The target is a prophage protein from Enterobacteriaceae, or possibly one domain of it: MPMKFDEILKQRDKYHADNMETMNINDYRAFLETGALIEKDRHGFVRCALSGEMLAVNPEQIDALIEFLKGIRD

The starting design is a minibinder of 74 residues: PSADETIRRIAALSPDDRREVIQLMRLYAWLMGGPAAAPELRLSDDEFLRTWTPEDAEEFLEQFLEWLARRRAQ

Predicted complex (target, then binder):
Amino acid sequence: MPMKFDEILKQRDKYHADNMETMNINDYRAFLETGALIEKDRHGFVRCALSGEMLAVNPEQIDALIEFLKGIRD
Amino acid sequence: PSADETIRRIAALSPDDRREVIQLMRLYAWLMGGPAAAPELRLSDDEFLRTWTPEDAEEFLEQFLEWLARRRAQ
């Protein structure tokens, strides 16, 4: 395995802090697919991956979060 | 061991541990391939796991289990 496991964990943490400002959109889309930033757990709860904080716990709340994000994207 | 054996070992983990190891495997795939990993990252968990060689999957799982044991000993 060319990358050590500790480095993978460090990269997971780093994407929550520093690399977001310089990441191109295609890399950001691929990063989202990993679940390392935002994940859906086994209960269907959407969580911040690093902290575990719940962001939305059902489809109605997910839809509300989407609308909120649309509102602040400016 | 074969890819099927390692996939069965991952499936036998607790739901939280299984989710976490698969997330880390997806992150590893993105870190190694960047945009080239996008097709694999869009796969279901079962299909994604089958893209791994048995040797790489076993090594990753062993590293994960060692890390998990250290975390629980804290």
């Amino acid at each position: 395995m060319p990358m050590k496991f500790d480095e993978i964990l460090k990269q997971r943490d780093k994407y929550h802090a520093d690399n977001m400002e310089t990441m191109n959109i295609n890399d950001y889309r691929a990063f989202l697919e990993t679940g390392a930033l935002i994940e859906k757990d086994r209960h269907g709860f959407v969580r911040c991956a690093l902290s575990g904080e719940m962001l939305a716990v059902n489809p109605e709340q997910i839809d509300a979060l989407i609308e909120f994000l649309k509102g602040i994207r400016d | 061991p074969s890819a099927d054996e390692t996939i069965r070992r991952i499936a036998a983990l607790s739901p939280d541990d299984r989710r976490e190891v698969i997330q880390l495997m997806r992150l590893y795939a993105w870190l190694m391939g960047g945009p080239a990993a996008a097709p694999e990252l869009r796969l279901s968990d079962d299909e994604f796991l089958r893209t791994w060689t048995p040797e790489d999957a076993e090594e990753f799982l062993e590293q994960f289990l060692e890390w998990l044991a250290r975390r629980r000993a804290q």

The site on the target is largely helical, taking in F5, I8, L9, Q11, R12 and Y15, along with N26, D27, R29, A30, F31, E33 and T34. Strand residues E39, K40 and D41 and loop residues M1, P2, M3, G35, A36 and R42 complete it. All structures and outcomes here are computed predictions, untested by experiment. Each design is made from, and compared with, the best so far, called the working design.

Design 1. Which direction does the predicted affinity for the target move with R19→Y?

Result: Downward. The edit replaces a positive charge in the binder's second helix with a neutral aromatic ring. Neither the starting design nor this variant can be placed reliably on the target, so any reason is tentative, but the arginine may suit nearby acidic target residues such as E39. R19 stays.

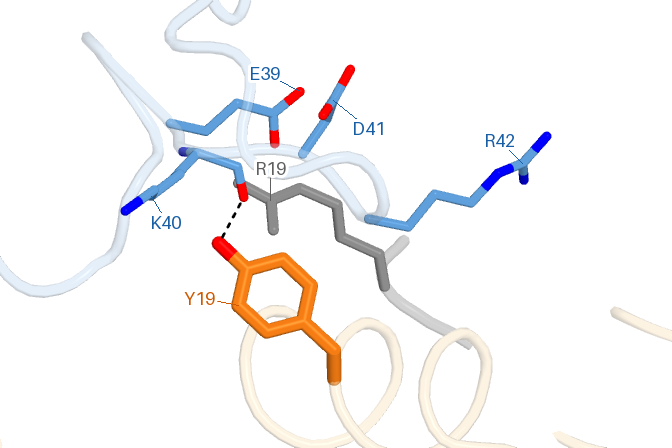
R19→Y near target E39, K40, D41 and R42, with the old side chain in gray, the new one in orange and target residues in blue, as in all close-ups. Dashes in these pictures mark polar contacts in a single prediction; a bond that most other predictions lack is treated as absent in the text.

Design 2. In which direction does L41→V push predicted binding?

Result: Nowhere; it stays roughly put. The shorter valine sits in a binder loop and makes no lasting contact with the target, which may be why trimming this side chain matters little. The starting sequence remains the working design.

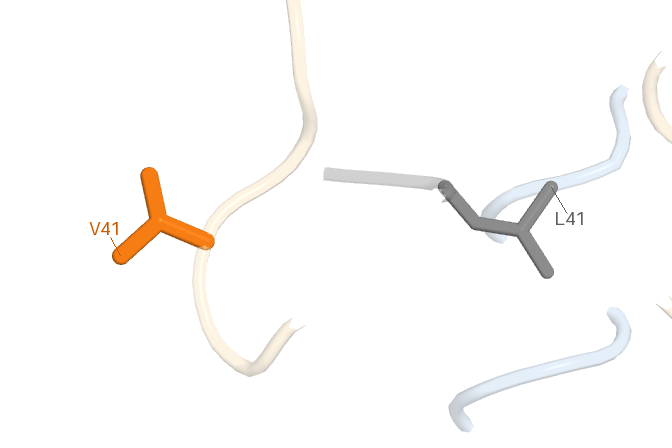
L41→V, with the old binder overlaid on the new pose and no target residue near enough to draw.

Design 3. How is the computed favourability of binding affected by F64→M?

Result: It goes down. Methionine keeps this position in the binder's fourth helix hydrophobic but replaces a rigid ring with a flexible chain. The binding geometry is uncertain before and after, so contacts cannot explain the drop. F64 is retained.

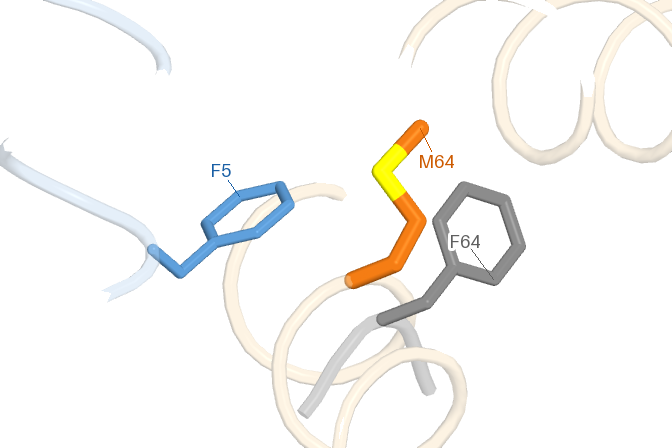
F64→M beside target F5.

Design 4. What impact does F60→D have on the predicted binding strength?

Result: Binding strength decreases. One turn earlier in the same helix, a large nonpolar ring gives way to a short acid. No trustworthy pose emerges, though losing hydrophobic surface could harm either the binder's own core or its interface. The edit is dropped.

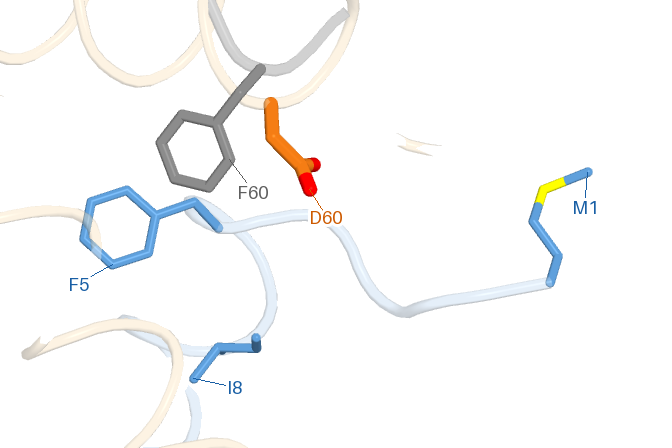
F60→D with target M1, F5 and I8.

Design 5. How does L24→F alter the way the binder is predicted to recognise the target?

Result: Recognition worsens. This position in the second helix stays hydrophobic but becomes bulkier and aromatic. Crowding is a possible cause, though the model cannot settle where either version sits. L24 stays.

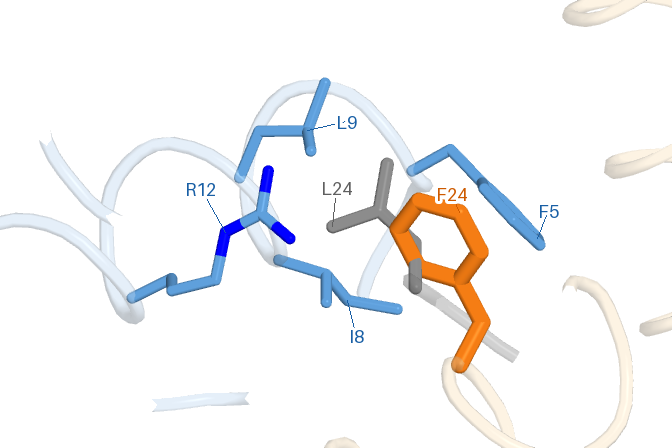
L24→F with target F5, I8, L9 and R12.

Design 6. Which way does the modelled affinity move with F64→H?

Result: Downward. Histidine offers a ring, but a smaller and more polar one, and the pose remains unresolved. Together with the methionine result, this suggests that binder position 64 prefers a side chain that is both aromatic and nonpolar. Phenylalanine is kept.

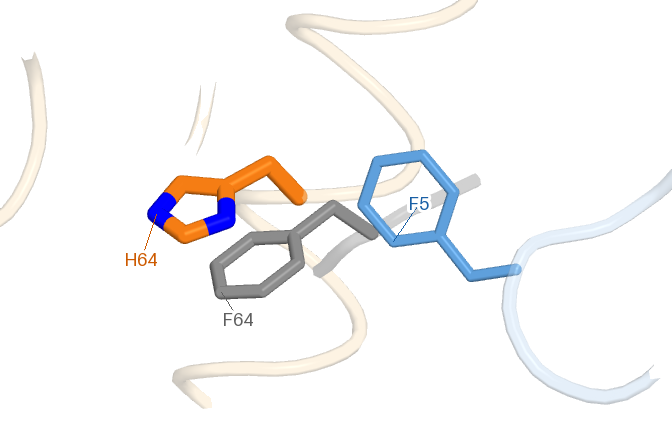
F64→H next to target F5.

Design 7. In which direction does L24→I push computed binding?

Result: Nowhere to speak of. Isoleucine matches leucine in size and hydrophobicity, which may be why it is tolerated where phenylalanine is not. There is still no dependable picture of the contacts, and the working design keeps L24.

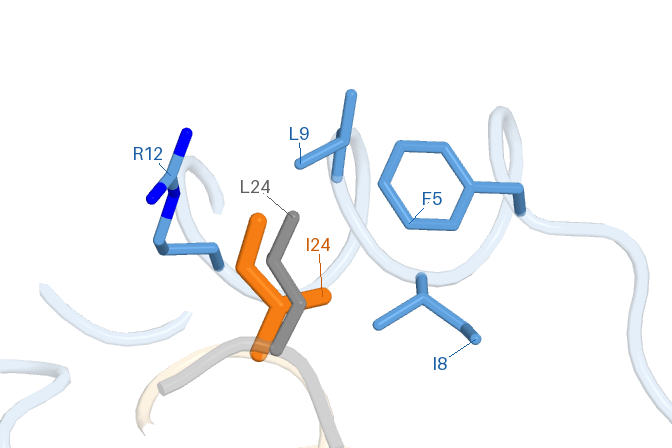
L24→I shown against target F5, I8, L9 and R12.

Design 8. How is the predicted favourability of binding affected by W30→H?

Result: It is essentially unaffected. With tryptophan at this position in the second helix, the binder has no clear placement, whereas the smaller histidine rests against target A30 and T34. These contacts bring no net gain, so the edit is not carried forward.

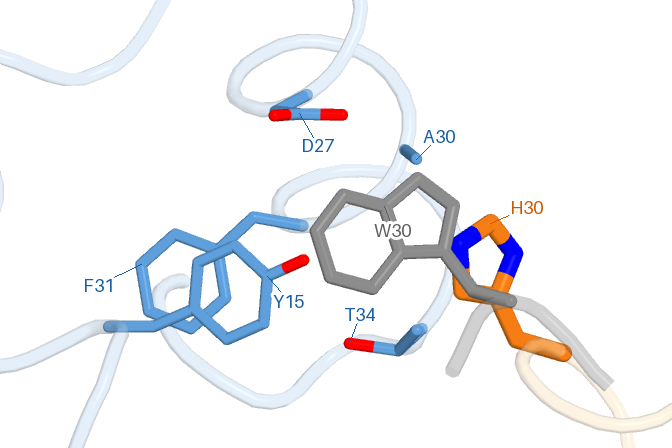
W30→H amid target Y15, D27, A30, F31 and T34.

Design 9. What impact does L41→I have on the modelled binding strength?

Result: Binding strength is about the same. Like valine, isoleucine in this binder loop finds no consistent partner on the target. The position seems indifferent to swaps among these aliphatic side chains, and L41 remains.

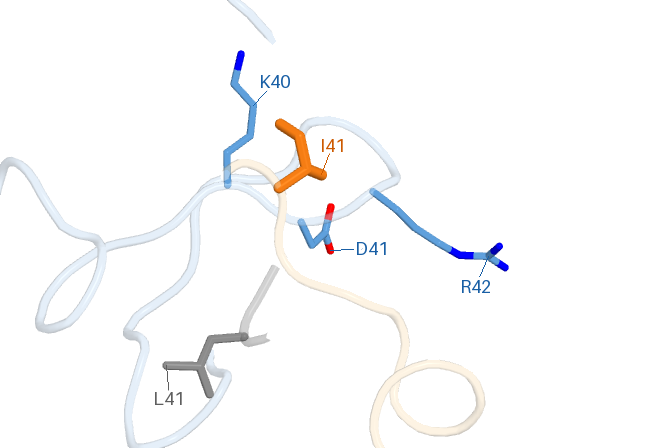
L41→I with target K40, D41 and R42, the old binder superimposed on the new pose.

Design 10. How does L24→E alter predicted recognition of the target?

Result: Recognition worsens. Glutamate puts a negative charge where the binder had a hydrocarbon side chain, and the pose is again uncertain. The three substitutions suggest that binder position 24 wants a medium-sized aliphatic residue. The edit is discarded.

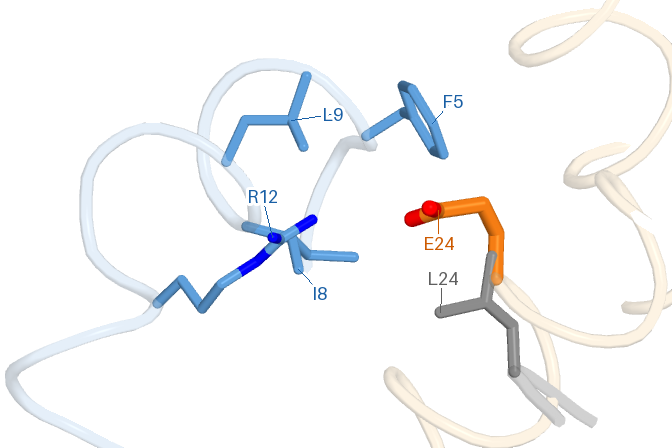
L24→E near target F5, I8, L9 and R12.

Design 11. Which direction does the expected affinity move with F60→P?

Result: Downward. Proline removes the aromatic ring and, lacking a backbone NH, may also distort the binder's fourth helix. No reliable contacts are available to check this, but loss of the ring is common to both edits at position 60. The working design is still the starting sequence.

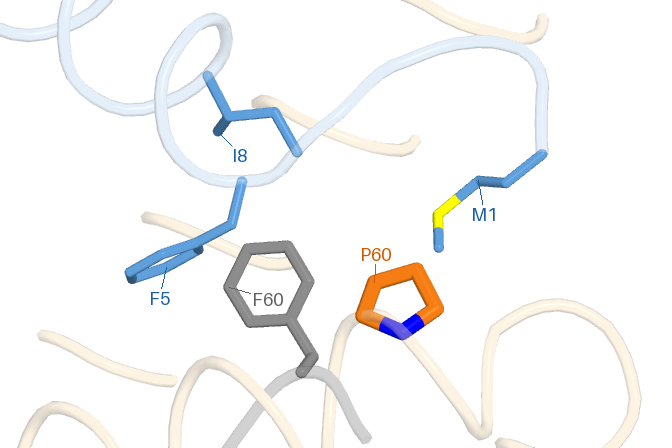
F60→P shown with target M1, F5 and I8.

Design 12. In which direction does W30→F push predicted binding?

Result: Upward. The previously ill-defined complex now has the binder's F30 nestled against target Y15, D27, A30, F31 and T34. Phenylalanine plausibly fits a recess for which tryptophan is too large, while covering its nonpolar surface better than histidine, which reaches only target A30 and T34. This becomes the working design.

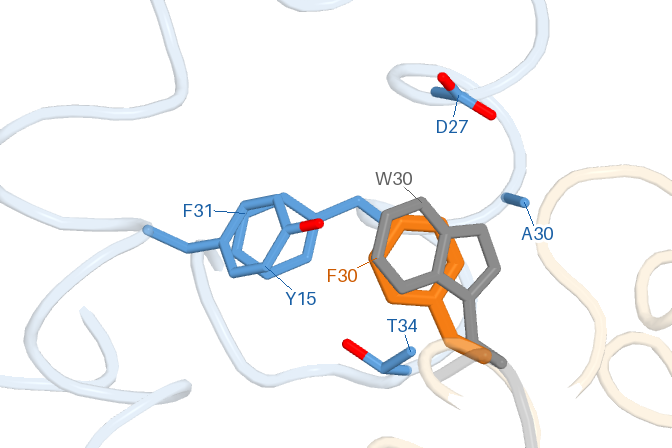
W30→F among target Y15, D27, A30, F31 and T34.

Design 13. How is the computed favourability of binding affected by Y28→W?

Result: It goes down sharply. In the working design, Y28 of the second helix lies against target M1, M3 and I8. With tryptophan there, the binder loses its well-defined placement, perhaps because the double ring needs more room than is available beside the target's N-terminus. The edit is dropped.

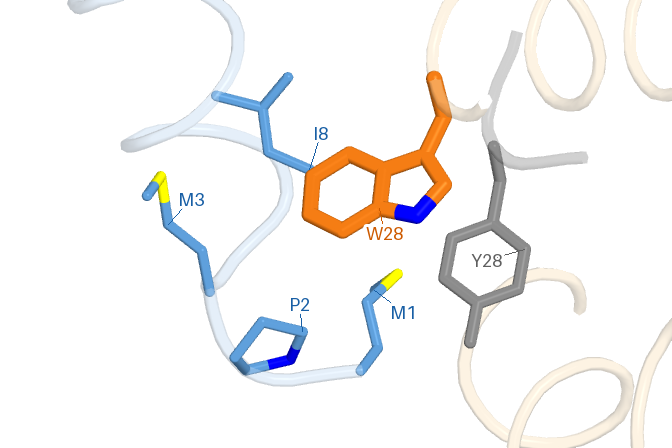
Y28→W beside target M1, P2, M3 and I8.

Design 14. What impact does L27→F have on the predicted binding strength?

Result: Binding strength increases. Leucine at this position in the second helix touches target R12 and F31. Phenylalanine keeps both and extends to target Q11, Y15, T34 and A36, so its broad ring appears to fill the space between the target's helices more fully. The gain comes despite losing the salt bridge from binder E20 to target R12 and the contact of binder M32 with target P2. The working design now carries W30→F/L27→F.

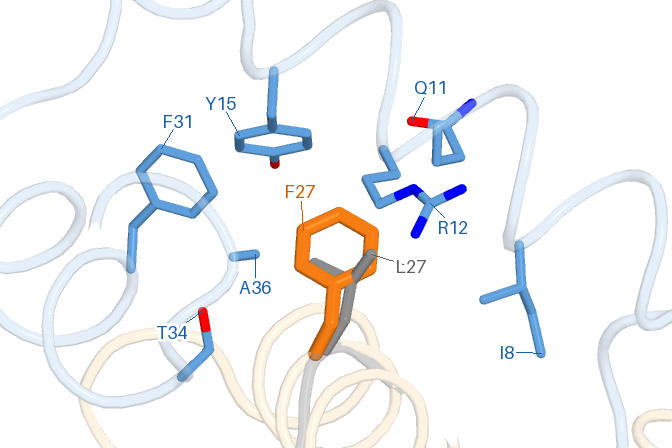
L27→F with target I8, Q11, R12, Y15, F31, T34 and A36.

Design 15. How does F30→L alter modelled recognition of the target?

Result: Recognition worsens greatly. The binder gives up the ring that lies against target Y15, D27, A30, F31 and T34, and its pose becomes unreliable. Since leucine is also hydrophobic, the flat shape of phenylalanine and its ability to pair with the target's aromatic rings probably matter. F30 stays.

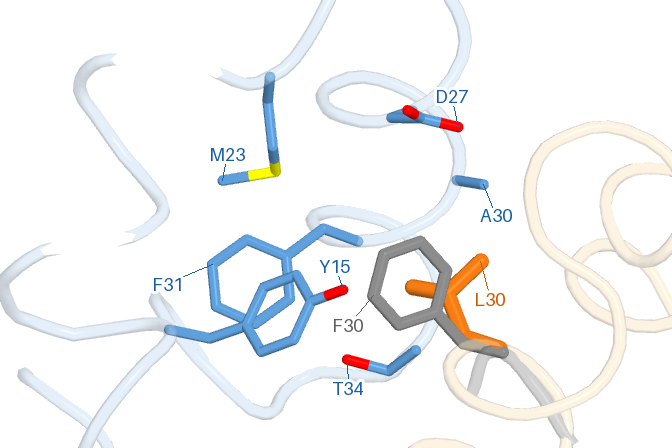
F30→L with target Y15, M23, D27, A30, F31 and T34, the variant overlaid on the earlier design's pose.

Design 16. Which way does the predicted affinity move with D56→Q?

Result: Nowhere; it stays about level. D56, in the binder's fourth helix, only grazes target M1, and the neutral glutamine makes no persistent contact. The charge seems to matter little at this fringe of the interface, and the edit is not adopted.

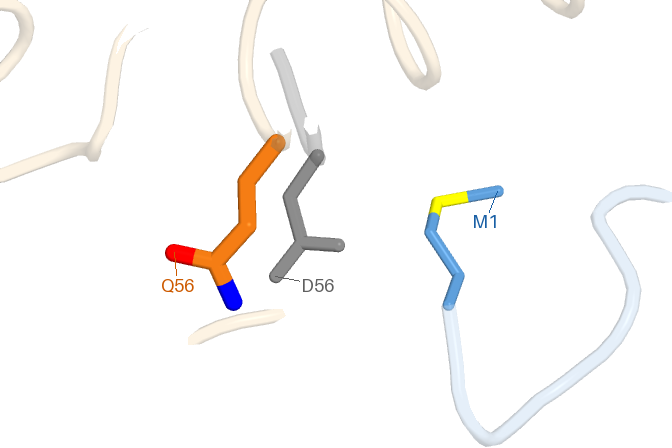
D56→Q near target M1.

Design 17. In which direction does G34→R push computed binding?

Result: Upward. The glycine, in a binder loop, brushes target D27 and A30, yet the arginine has no stable target partner, so its own contacts do not explain the gain. Elsewhere, binder P35 leaves target N26 and D27, while binder P39 settles against target R29 and A30. Binder E20 regains its salt bridge with target R12, and binder L31 loses touch with target I8.

Replacing a flexible glycine may reshape the loop and shift how the binder sits. The working design becomes W30→F/L27→F/G34→R.

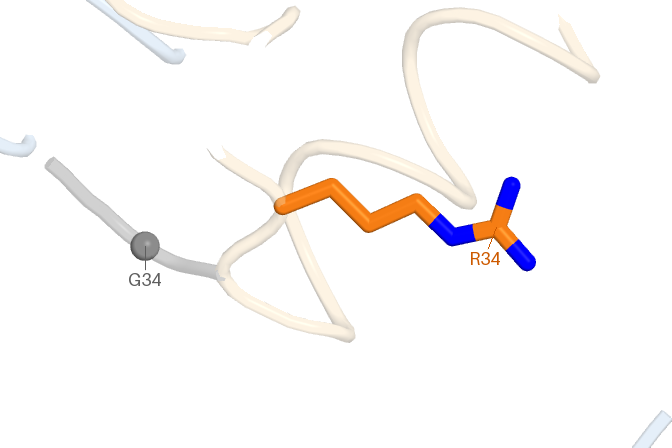
G34→R, with the old binder superimposed on the new pose and no target residue within drawing range.

Design 18. How is the predicted favourability of binding affected by F27→L?

Result: It goes down steeply. Restoring leucine keeps target R12 and F31 in reach and adds I8, but gives up Q11, Y15, T34 and A36. The salt bridge between binder E20 and target R12 also breaks. Binder L24, Y28 and L31 gain contacts with target F5, M3 and I8, respectively, without making up the loss. This reversal supports the value of a ring at binder position 27, and F27 is kept.

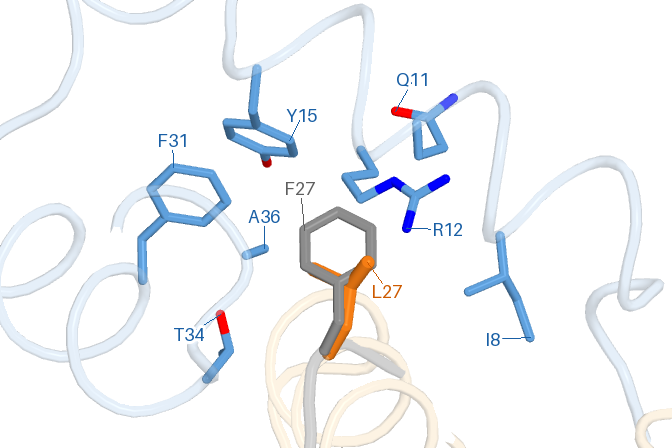
F27→L amid target I8, Q11, R12, Y15, F31, T34 and A36.

Design 19. What impact does Y28→G have on the expected binding strength?

Result: Binding strength increases. The tyrosine leans on target M1 and I8, whereas glycine only skims I8. Binder L31 now meets target I8 and binder M32 meets target P2, while binder E59 loses its hydrogen bond to the backbone of target M1 and binder F60 loses contact with that residue. Binder R71 also comes near the like-charged target R12.

Removing the side chain may let neighbouring residues settle onto the target, outweighing these costs. That reading also fits the poor result with bulkier tryptophan. The edit is kept.

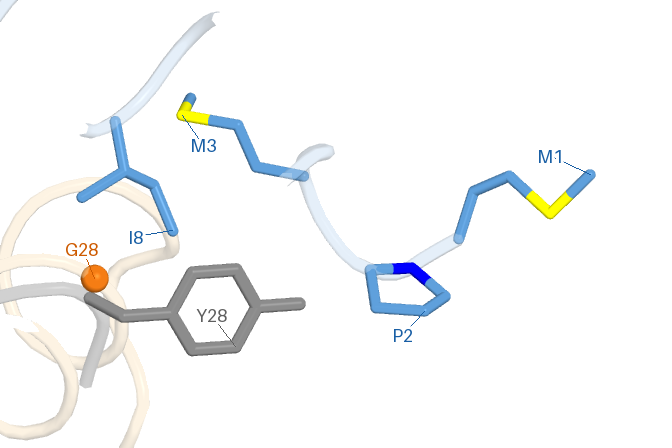
Y28→G with target M1, P2, M3 and I8.

The best design overall carries L27→F/Y28→G/W30→F/G34→R. It is predicted to bind far better than the starting design, and its interface is modelled with confidence. Its sequence is: PSADETIRRIAALSPDDRREVIQLMRFGAFLMGRPAAAPELRLSDDEFLRTWTPEDAEEFLEQFLEWLARRRAQ

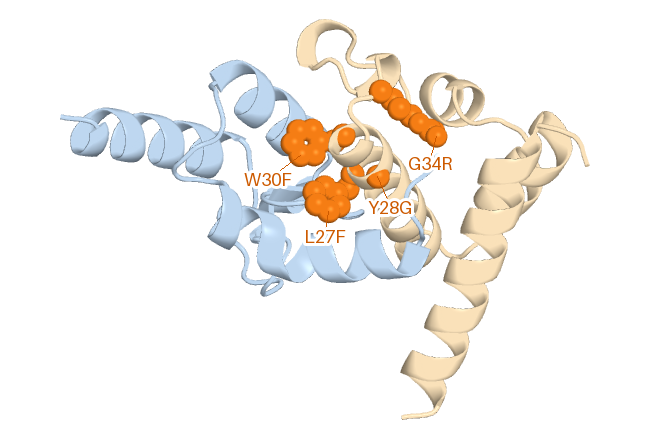
The final complex, with the target in pale blue, the binder in pale orange and side chains that differ from the start as orange spheres.

For this target, the predictions favour phenylalanine at binder positions 27 and 30, where both rings meet target Y15, F31 and T34. Leucine is much poorer at either position, and tryptophan and histidine fall short at 30. Next to this pair, glycine does best of the residues tried at 28, while tryptophan is costly.

They also favour a nonpolar cover for target F5, I8 and L9, supplied by binder L24, L31, F60, F64 and W67. Position 24 takes leucine or isoleucine, with phenylalanine and glutamate best avoided. Positions 60 and 64 prefer phenylalanine to the replacements tried, although the evidence at all three positions comes from designs with uncertain poses.

Around this core, the model pairs binder D16 with target R42, binder R19 and Q23 with target E39, binder E20 with target R12, and binder R42 with target E33. Of these binder residues only R19 is varied, and its salt bridge may explain why it outperforms tyrosine. In the loop, arginine is favoured over glycine at binder position 34, apparently through an indirect effect, while the edits tried at binder positions 41 and 56 make little predicted difference.